Q: What surface does this nanobody cover on its target, the molybdopterin synthase sulfur carrier subunit from Actinomycetes?

A: It covers the C-terminal tail, the neighboring strands and loops, and the edges of two helices. The structures and every effect on binding are computed from a model of the interface, not measured.

Q: Here is the target: MKTVQTTETAVVTLTVRYFAAAKAAAGTAEEQLEVPAGATIDEALAAARSRHDTEFARVLERCSFLLDEVAVRDKSQVVHEGATLDVLPPFAGG

And the starting nanobody, numbered sequentially along the chain: QVQLQESGGGLVQAGGSLRLSCAASERLASLVGVGWFRQAPGREREFLAQINLISGSTYYAESVKDRTTISRDNAKNTVYLEMNNLNADDTGIYFCAAQRISPTLPNELEVYWGQGTQVTVSS

Here is the predicted structure of the unmutated complex.
């Protein structure tokens, strides 16, 4: 008789805050995301993209970010539980 | 409030280059980005280039990307625009603008404009 074991991946919750054109594209000033523990900023951004439309994806492509109010230079950085990610769009999309 | 002062404009020979400066009244580290724009006679203001002061990334309008460079000098609180191979269509008033996170309005960026500097390209 076999016992089936299910392994759950731990998740972390972050708050994403959208500024200016990113707020307009997201349709909200902020939202919470759940991502697997160990997820990077890039992976959190991918999760945000999957919740929104093509226009949001286009706007997000040119944004810069703060993680807990510290400039993000390397999007391979891991997000922690309760982090705040600020999404800051450029002047123009192009 | 952020004050911006452009300089380096004037008369430039066709085929020549320009190098404009945008001096900011506060540290560049306190800003989100700086962009350069221009307005030619009879035309709407057009975007040229921007530098993201958080990430360091640069972005250029397609029409000028092959001959334009935006850069910064944090020690001088100054952002530069360099453009080569100028022609008469480059004549206009060049403006810099800076973005800062609004200290009073949630989830907003404030934009501050310089007064502009005239560039005139002659043959």
């Amino acid at each position: 008789m076999k016992t089936v074991q299910t392994t759950e991946t731990a998740v972390v919750t972050l708050t994403v805050r959208y500024f200016a054109a990113a707020k307009a594209a997201a349709g909200t000033a902020e939202e919470q995301l759940e991502v697997p523990a160990g997820a990077t900023i890039d992976e959190a951004l991918a999760a945000a993209r999957s919740r929104h439309d093509t226009e949001f994806a286009r706007v997000l492509e040119r944004c810069s970010f703060l993680l807990d109010e510290v400039a993000v230079r390397d999007k391979s950085q891991v997000v922690h539980e309760g982090a705040t990610l600020d999404v800051l769009p450029p002047f123009a999309g192009g | 409030q952020v004050q911006l002062q452009e300089s380096g404009g004037g008369l430039v020979q066709a085929g020549g280059s320009l190098r404009l400066s945008c001096a900011a009244s506060e540290r560049l580290a306190s800003l989100v980005g700086v962009g350069w724009f221009r307005q030619a006679p009879g035309r709407e203001r057009e975007f040229l280039a921007q530098i993201n002061l958080i990430s360091g990334s640069t972005y250029y309008a397609e029409s000028v990307k092959d001959r334009t460079t935006i850069s910064r000098d944090n020690a001088k609180n100054t952002v530069y625009l360099e453009m080569n191979n100028l022609n008469a269509d480059d004549t206009g008033i060049y403006f810099c603008a800076a973005q800062r996170i609004s200290p009073t309005l949630p989830n907003e960026l404030e934009v501050y404009w310089g007064q502009g500097t005239q560039v005139t390209v002659s043959s």

Does swapping Asn107 to Asp in the binder's CDR3 improve binding?

A: Asn107 hydrogen-bonds with target Tyr18, Ala20, Lys23 and Ala29. Predicted binding is far worse with Asp. Only the backbone bond to Ala20 survives, and a negative charge probably sits badly among the target's backbone carbonyls.

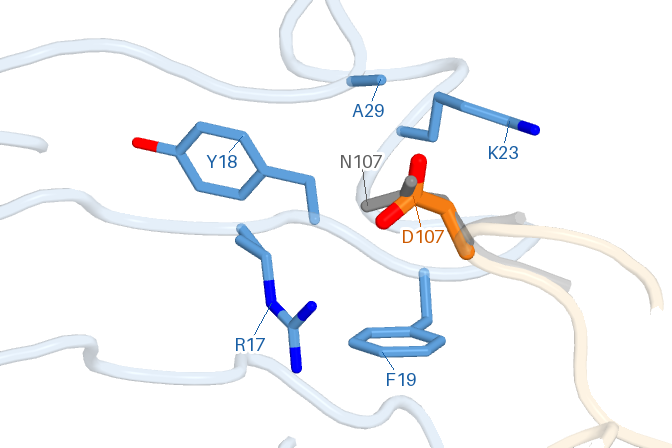
Asn107 to Asp near target Tyr18, Lys23 and Ala29, with the old side chain gray, the new orange and the target blue. Here and below, any dashes link polar atoms that lie close in one sampled model; the discussion ignores those that don't recur across predictions.

Q: What happens if we go with Ser55 to Trp in CDR2?

A: Ser55 grazes target Ser64 and Arg73. Modelled binding gets much weaker. Trp rests against Arg73, but may be too bulky for this polar spot.

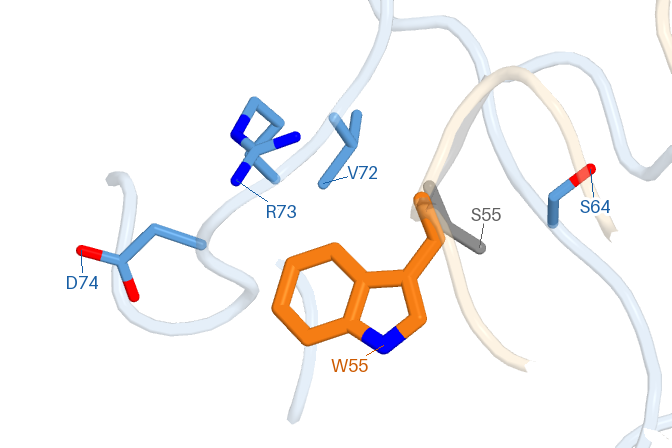
Ser55 to Trp beside target Ser64 and Arg73.

Q: Explain how Gly35 to Ser in CDR1, with Tyr59 to His in CDR2, changes binding.

A: Gly35 skims target Phe91, and Tyr59 leans on Arg62. The pair erodes predicted binding. Ser presses on Phe91, His shifts to Gly94, and binder Asn107 loses its Ala20 bond. Either swap could be responsible.

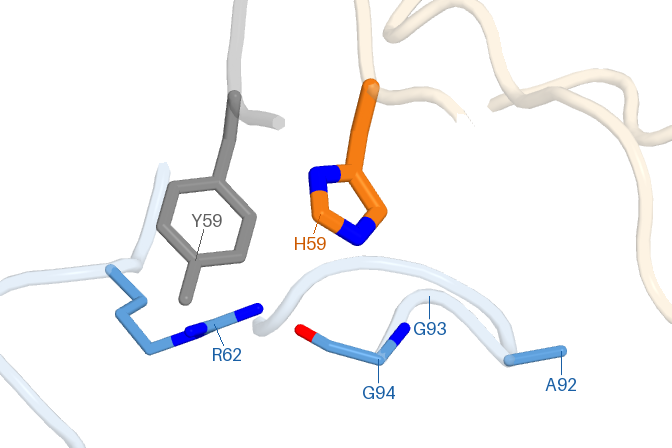
Tyr59 to His with target Arg62 and Gly94.

Q: Do Ile54 to Val in CDR2 and Leu109 to Phe in CDR3 help?

A: Ile54 contacts target Ser64, Leu66 and Ala71, with a backbone bond to Arg73; Leu109 contacts Phe19, Ala20 and Pro89. No, computed binding stays about the same. Val loses the bond while Phe adds Leu88. Both remain hydrophobic, which may suffice.

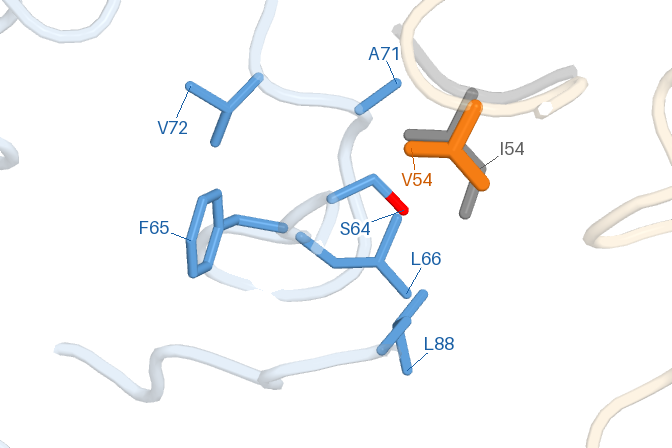
Ile54 to Val near target Ser64, Leu66 and Ala71.

Q: What happens with Glu108 to Asp in CDR3?

A: Glu108 forms a salt bridge with target Lys23. Predicted binding is roughly unchanged. The shorter Asp loses the bridge, though its charge may still attract the lysine from farther away.

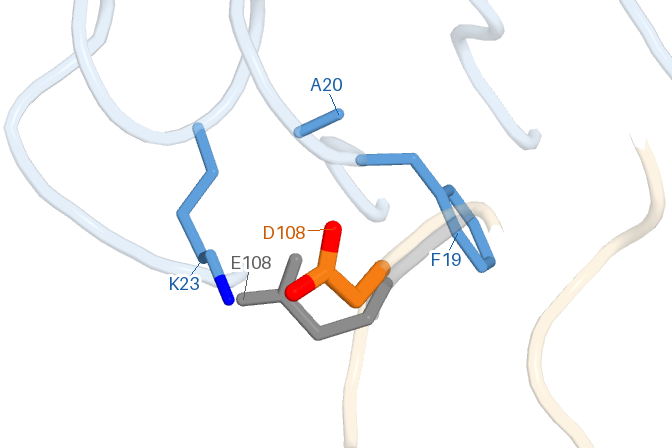
Glu108 to Asp near target Phe19, Ala20 and Lys23.

Q: Describe the effect of Ser55 to Asp.

A: The serine only brushes target Ser64 and Arg73. Asp boosts predicted binding, and this variant becomes the incumbent. Its backbone bonds to Arg73, and binder Ile54 now reaches Leu88. A negative charge near the arginine plausibly helps.

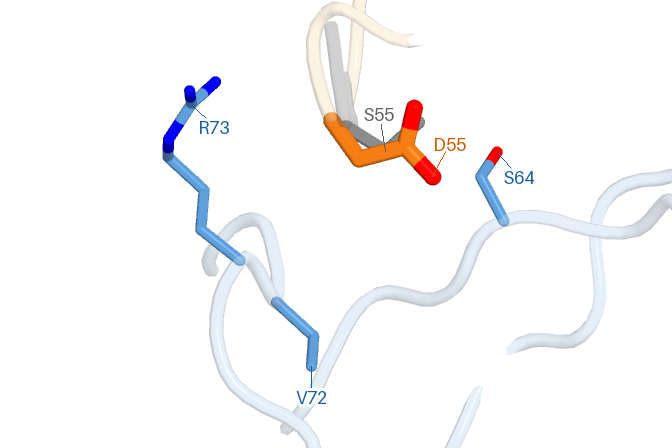
Ser55 to Asp beside target Ser64 and Arg73.

Q: Does Pro106 to Asp in CDR3 strengthen binding?

A: Pro106 hardly meets target Lys23. No, modelled binding holds level. Asp gains a backbone bond to Lys23, but its side chain seems too peripheral to matter.

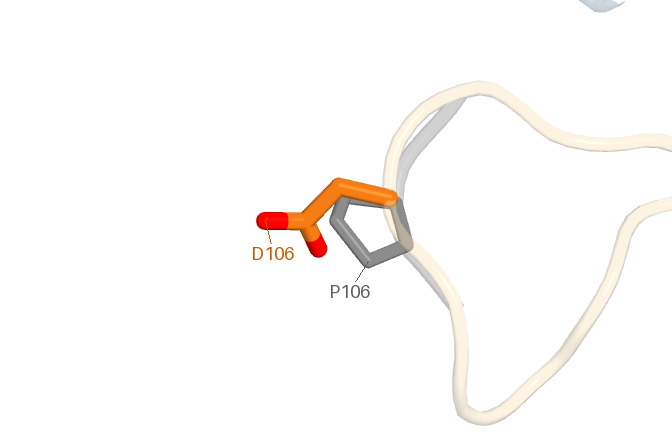
Pro106 to Asp, with no target residue near enough to draw.

Q: What if we take Asp55 to Asn and, in CDR3, Ile101 to Gln?

A: Asp55 bonds to target Arg73, and Ile101 lies across Phe19 and Leu88. Predicted binding drops sharply. Asn loses the bond and the charge; Gln keeps only Phe19 and brings a polar group to a greasy patch. Both may contribute.

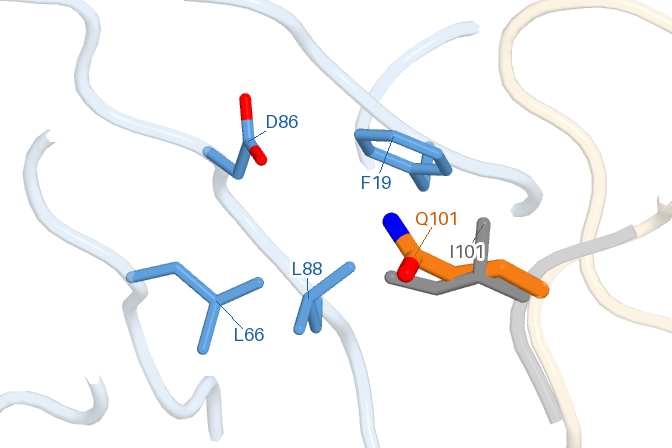
Ile101 to Gln with target Phe19 and Leu88.

Q: Explain what Ile54 to Val does alongside Asn107 to Gly.

A: Ile54 touches target Ser64, Leu66, Ala71 and Leu88, while Asn107 holds its hydrogen-bond network. The pair leaves computed binding about as is. Val gives up Leu88, and Gly keeps just the Ala20 backbone bond. Asp107 lost the same bonds, so its penalty probably came from its charge.

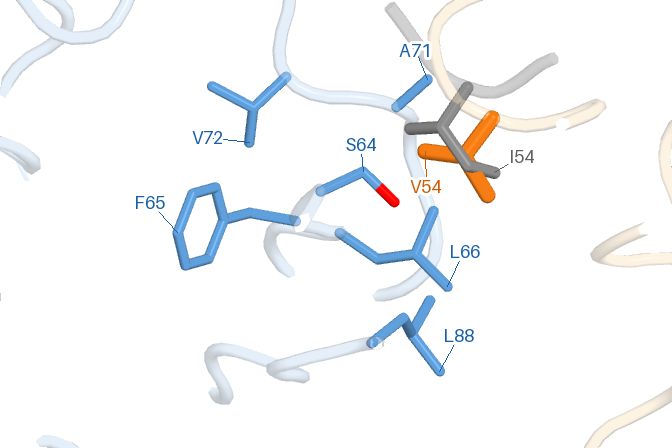
Ile54 to Val among target Leu66, Ala71 and Leu88.

Q: Do Gly35 to Ala and Glu108 to His improve binding?

A: Gly35 lightly touches target Phe91, and Glu108 pairs with Lys23. No, predicted binding is far worse. Ala meets Phe91, His loses the salt bridge, and binder Tyr59 leaves Arg62. Crowding at Phe91, the missing charge or both could explain it.

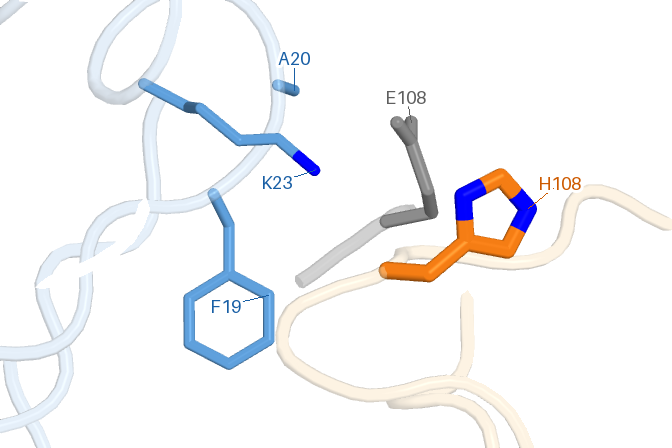
Glu108 to His near target Phe19 and Lys23.

Q: What happens with Tyr59 to Ser plus Ala97 to Ile in CDR3?

A: Tyr59 packs and hydrogen-bonds with target Arg62, and Ala97 sits against Phe91. Modelled binding weakens greatly. Ser makes no lasting contact, Ile still touches Phe91, and binder Asn107 loses several bonds. The larger Ile may push the tail aside, though the swaps are not separated.

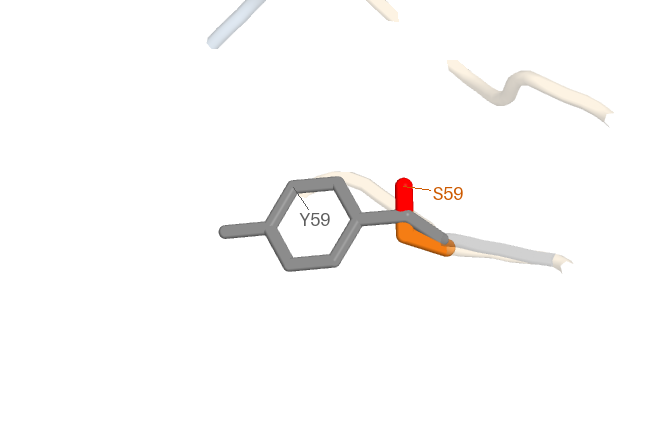
Tyr59 to Ser, with the old binder overlaid on the new pose and no target residue near enough to draw.

Q: Briefly, how does Val34 to Ala in CDR1 change binding?

A: Val34 has only a glancing contact with target Phe91. The swap lowers predicted binding. Ala touches it just as faintly, so the contacts do not explain the loss.

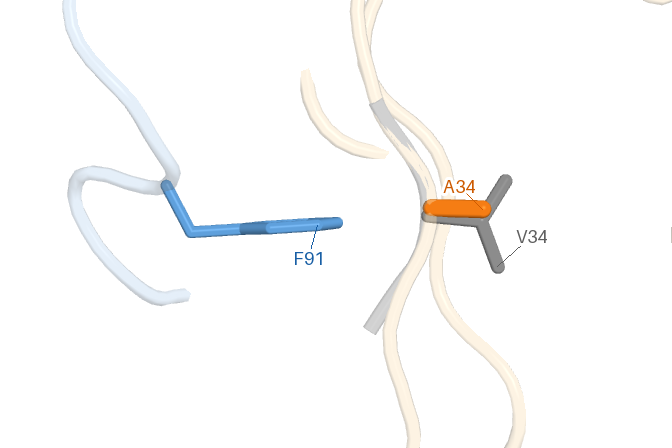
Val34 to Ala beside target Phe91.

Q: Does Asp55 to Met make a better binder?

A: Asp55 has its backbone bond to target Arg73. No, binding is predicted to be worse. Met settles on Ser64, the bond disappears, and binder Ile54 loses Leu88. This again suggests that a small acid suits the site.

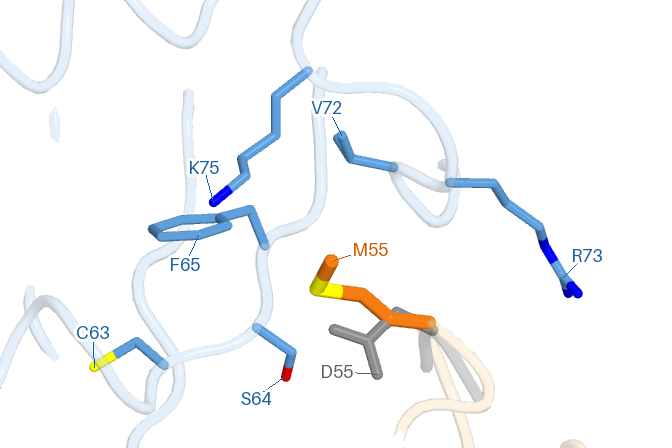
Asp55 to Met with target Ser64 and Arg73.

Q: What happens if we go with Gly33 to Asn in CDR1 and Thr58 to Ile in CDR2?

A: Gly33 grazes target Phe91, and Thr58 has no stable contact. Predicted binding improves, making this the incumbent. Asn bonds to the Pro89 backbone and rests on Phe91, while binder Ile54 regains its Arg73 bond. Ile58 stays off the target, so Asn is the likelier contributor, but neither is tested alone.

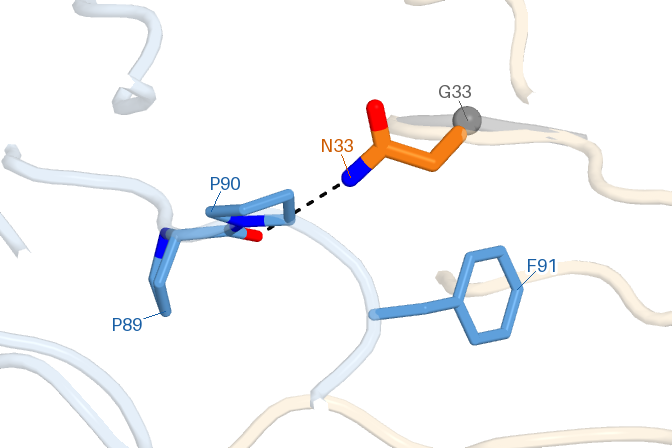
Gly33 to Asn beside target Pro89, Pro90 and Phe91.

Q: Explain the effect of Ile101 to Leu.

A: Ile101 spans target Phe19 and Leu88. The swap erodes computed binding. Leu, like Gln earlier, keeps Phe19 but misses Leu88, suggesting that shape matters here as well as hydrophobicity.

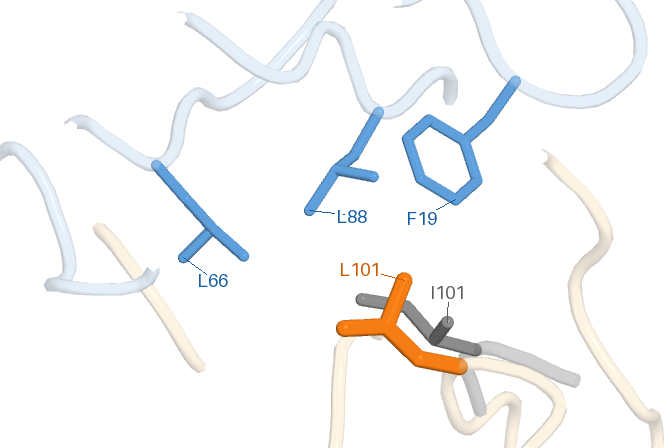
Ile101 to Leu with target Phe19 and Leu88.

Q: Does Tyr59 to Ser, paired with Gln99 to Leu in CDR3, improve binding?

A: Tyr59 rests on target Arg62, and Gln99 on Phe91. Yes, predicted binding goes up, and this variant takes over as incumbent. Ser lets go of Arg62, while Leu covers both Pro90 and Phe91. Binder Asn33 trades its Pro89 bond for contact with Pro90. Hydrophobic cover for the tail probably helps, though Leu is not isolated. Since Ser59 is tolerated here, Ile97 looks the likelier cause of the earlier drop.

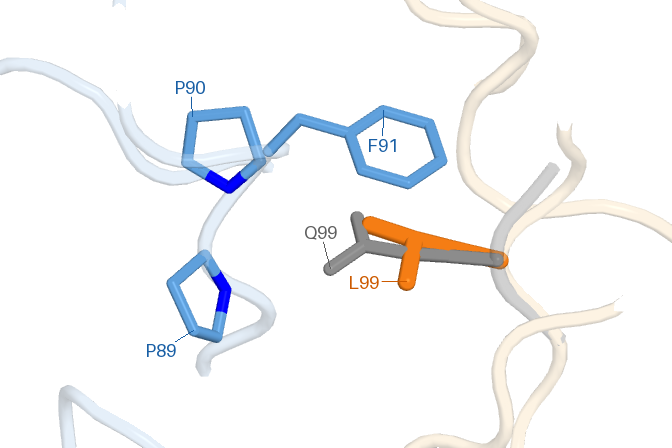
Gln99 to Leu beside target Pro90 and Phe91.

Q: What happens with Glu108 to Met?

A: Glu108 still bridges to target Lys23. Modelled binding gets weaker. Met only skims Phe19 and Lys23. Given that Asp was tolerated, the charge seems to count more than the bridge itself.

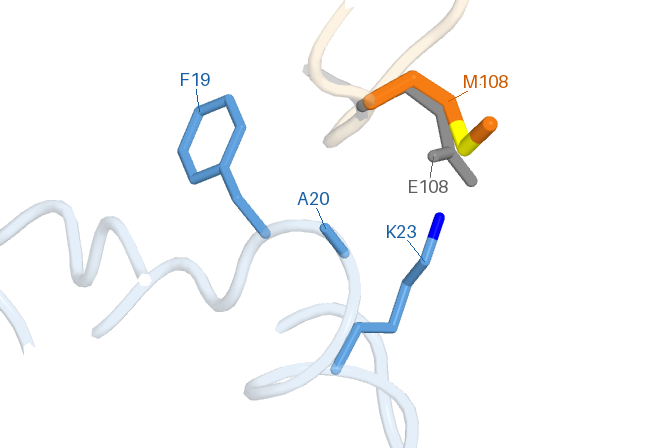
Glu108 to Met near target Phe19 and Lys23.

Q: Which design is best overall?

A: The one carrying Gly33 to Asn, Ser55 to Asp, Thr58 to Ile, Tyr59 to Ser and Gln99 to Leu. It is predicted to bind far better than the start, with a confidently modelled interface.

Its sequence is: QVQLQESGGGLVQAGGSLRLSCAASERLASLVNVGWFRQAPGREREFLAQINLIDGSISYAESVKDRTTISRDNAKNTVYLEMNNLNADDTGIYFCAALRISPTLPNELEVYWGQGTQVTVSS

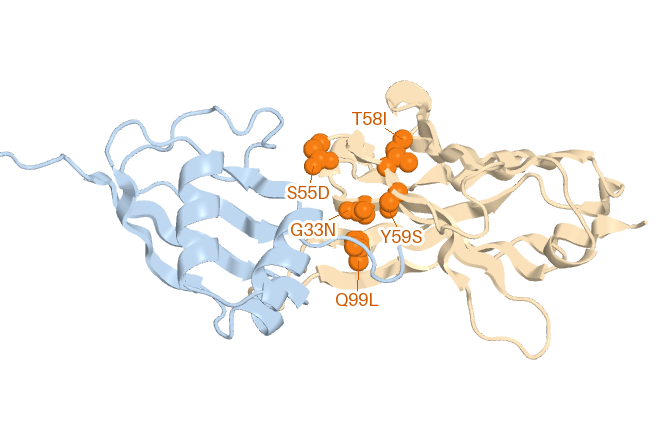
The final complex, with the target pale blue, the binder pale orange and the changed side chains as orange spheres.

Q: So what does this target want from a binder?

A: The predictions favor enclosing the target's tail. Binder Asn33 and Leu99 cover Pro90 and Phe91, helped at Phe91 by Phe37, Gln50 and Ala97, while Phe47 meets the terminal glycines. Binder positions 35 and 97 seem best kept small, although they were only enlarged alongside other swaps.

On the hydrophobic face, they favor Ile101 across target Phe19 and Leu88, with nonpolar side chains at binder positions 54 and 109. At the edges, they favor acids: Asp55 near target Arg73, and Glu or Asp108 near Lys23. Binder position 107 appears to need a neutral residue that keeps the backbone bond to target Ala20.

In the binder, they argue against Asp107, large hydrophobic residues at 55, losing the acid at 108, shrinking Val34 and replacing Ile101, even with Leu.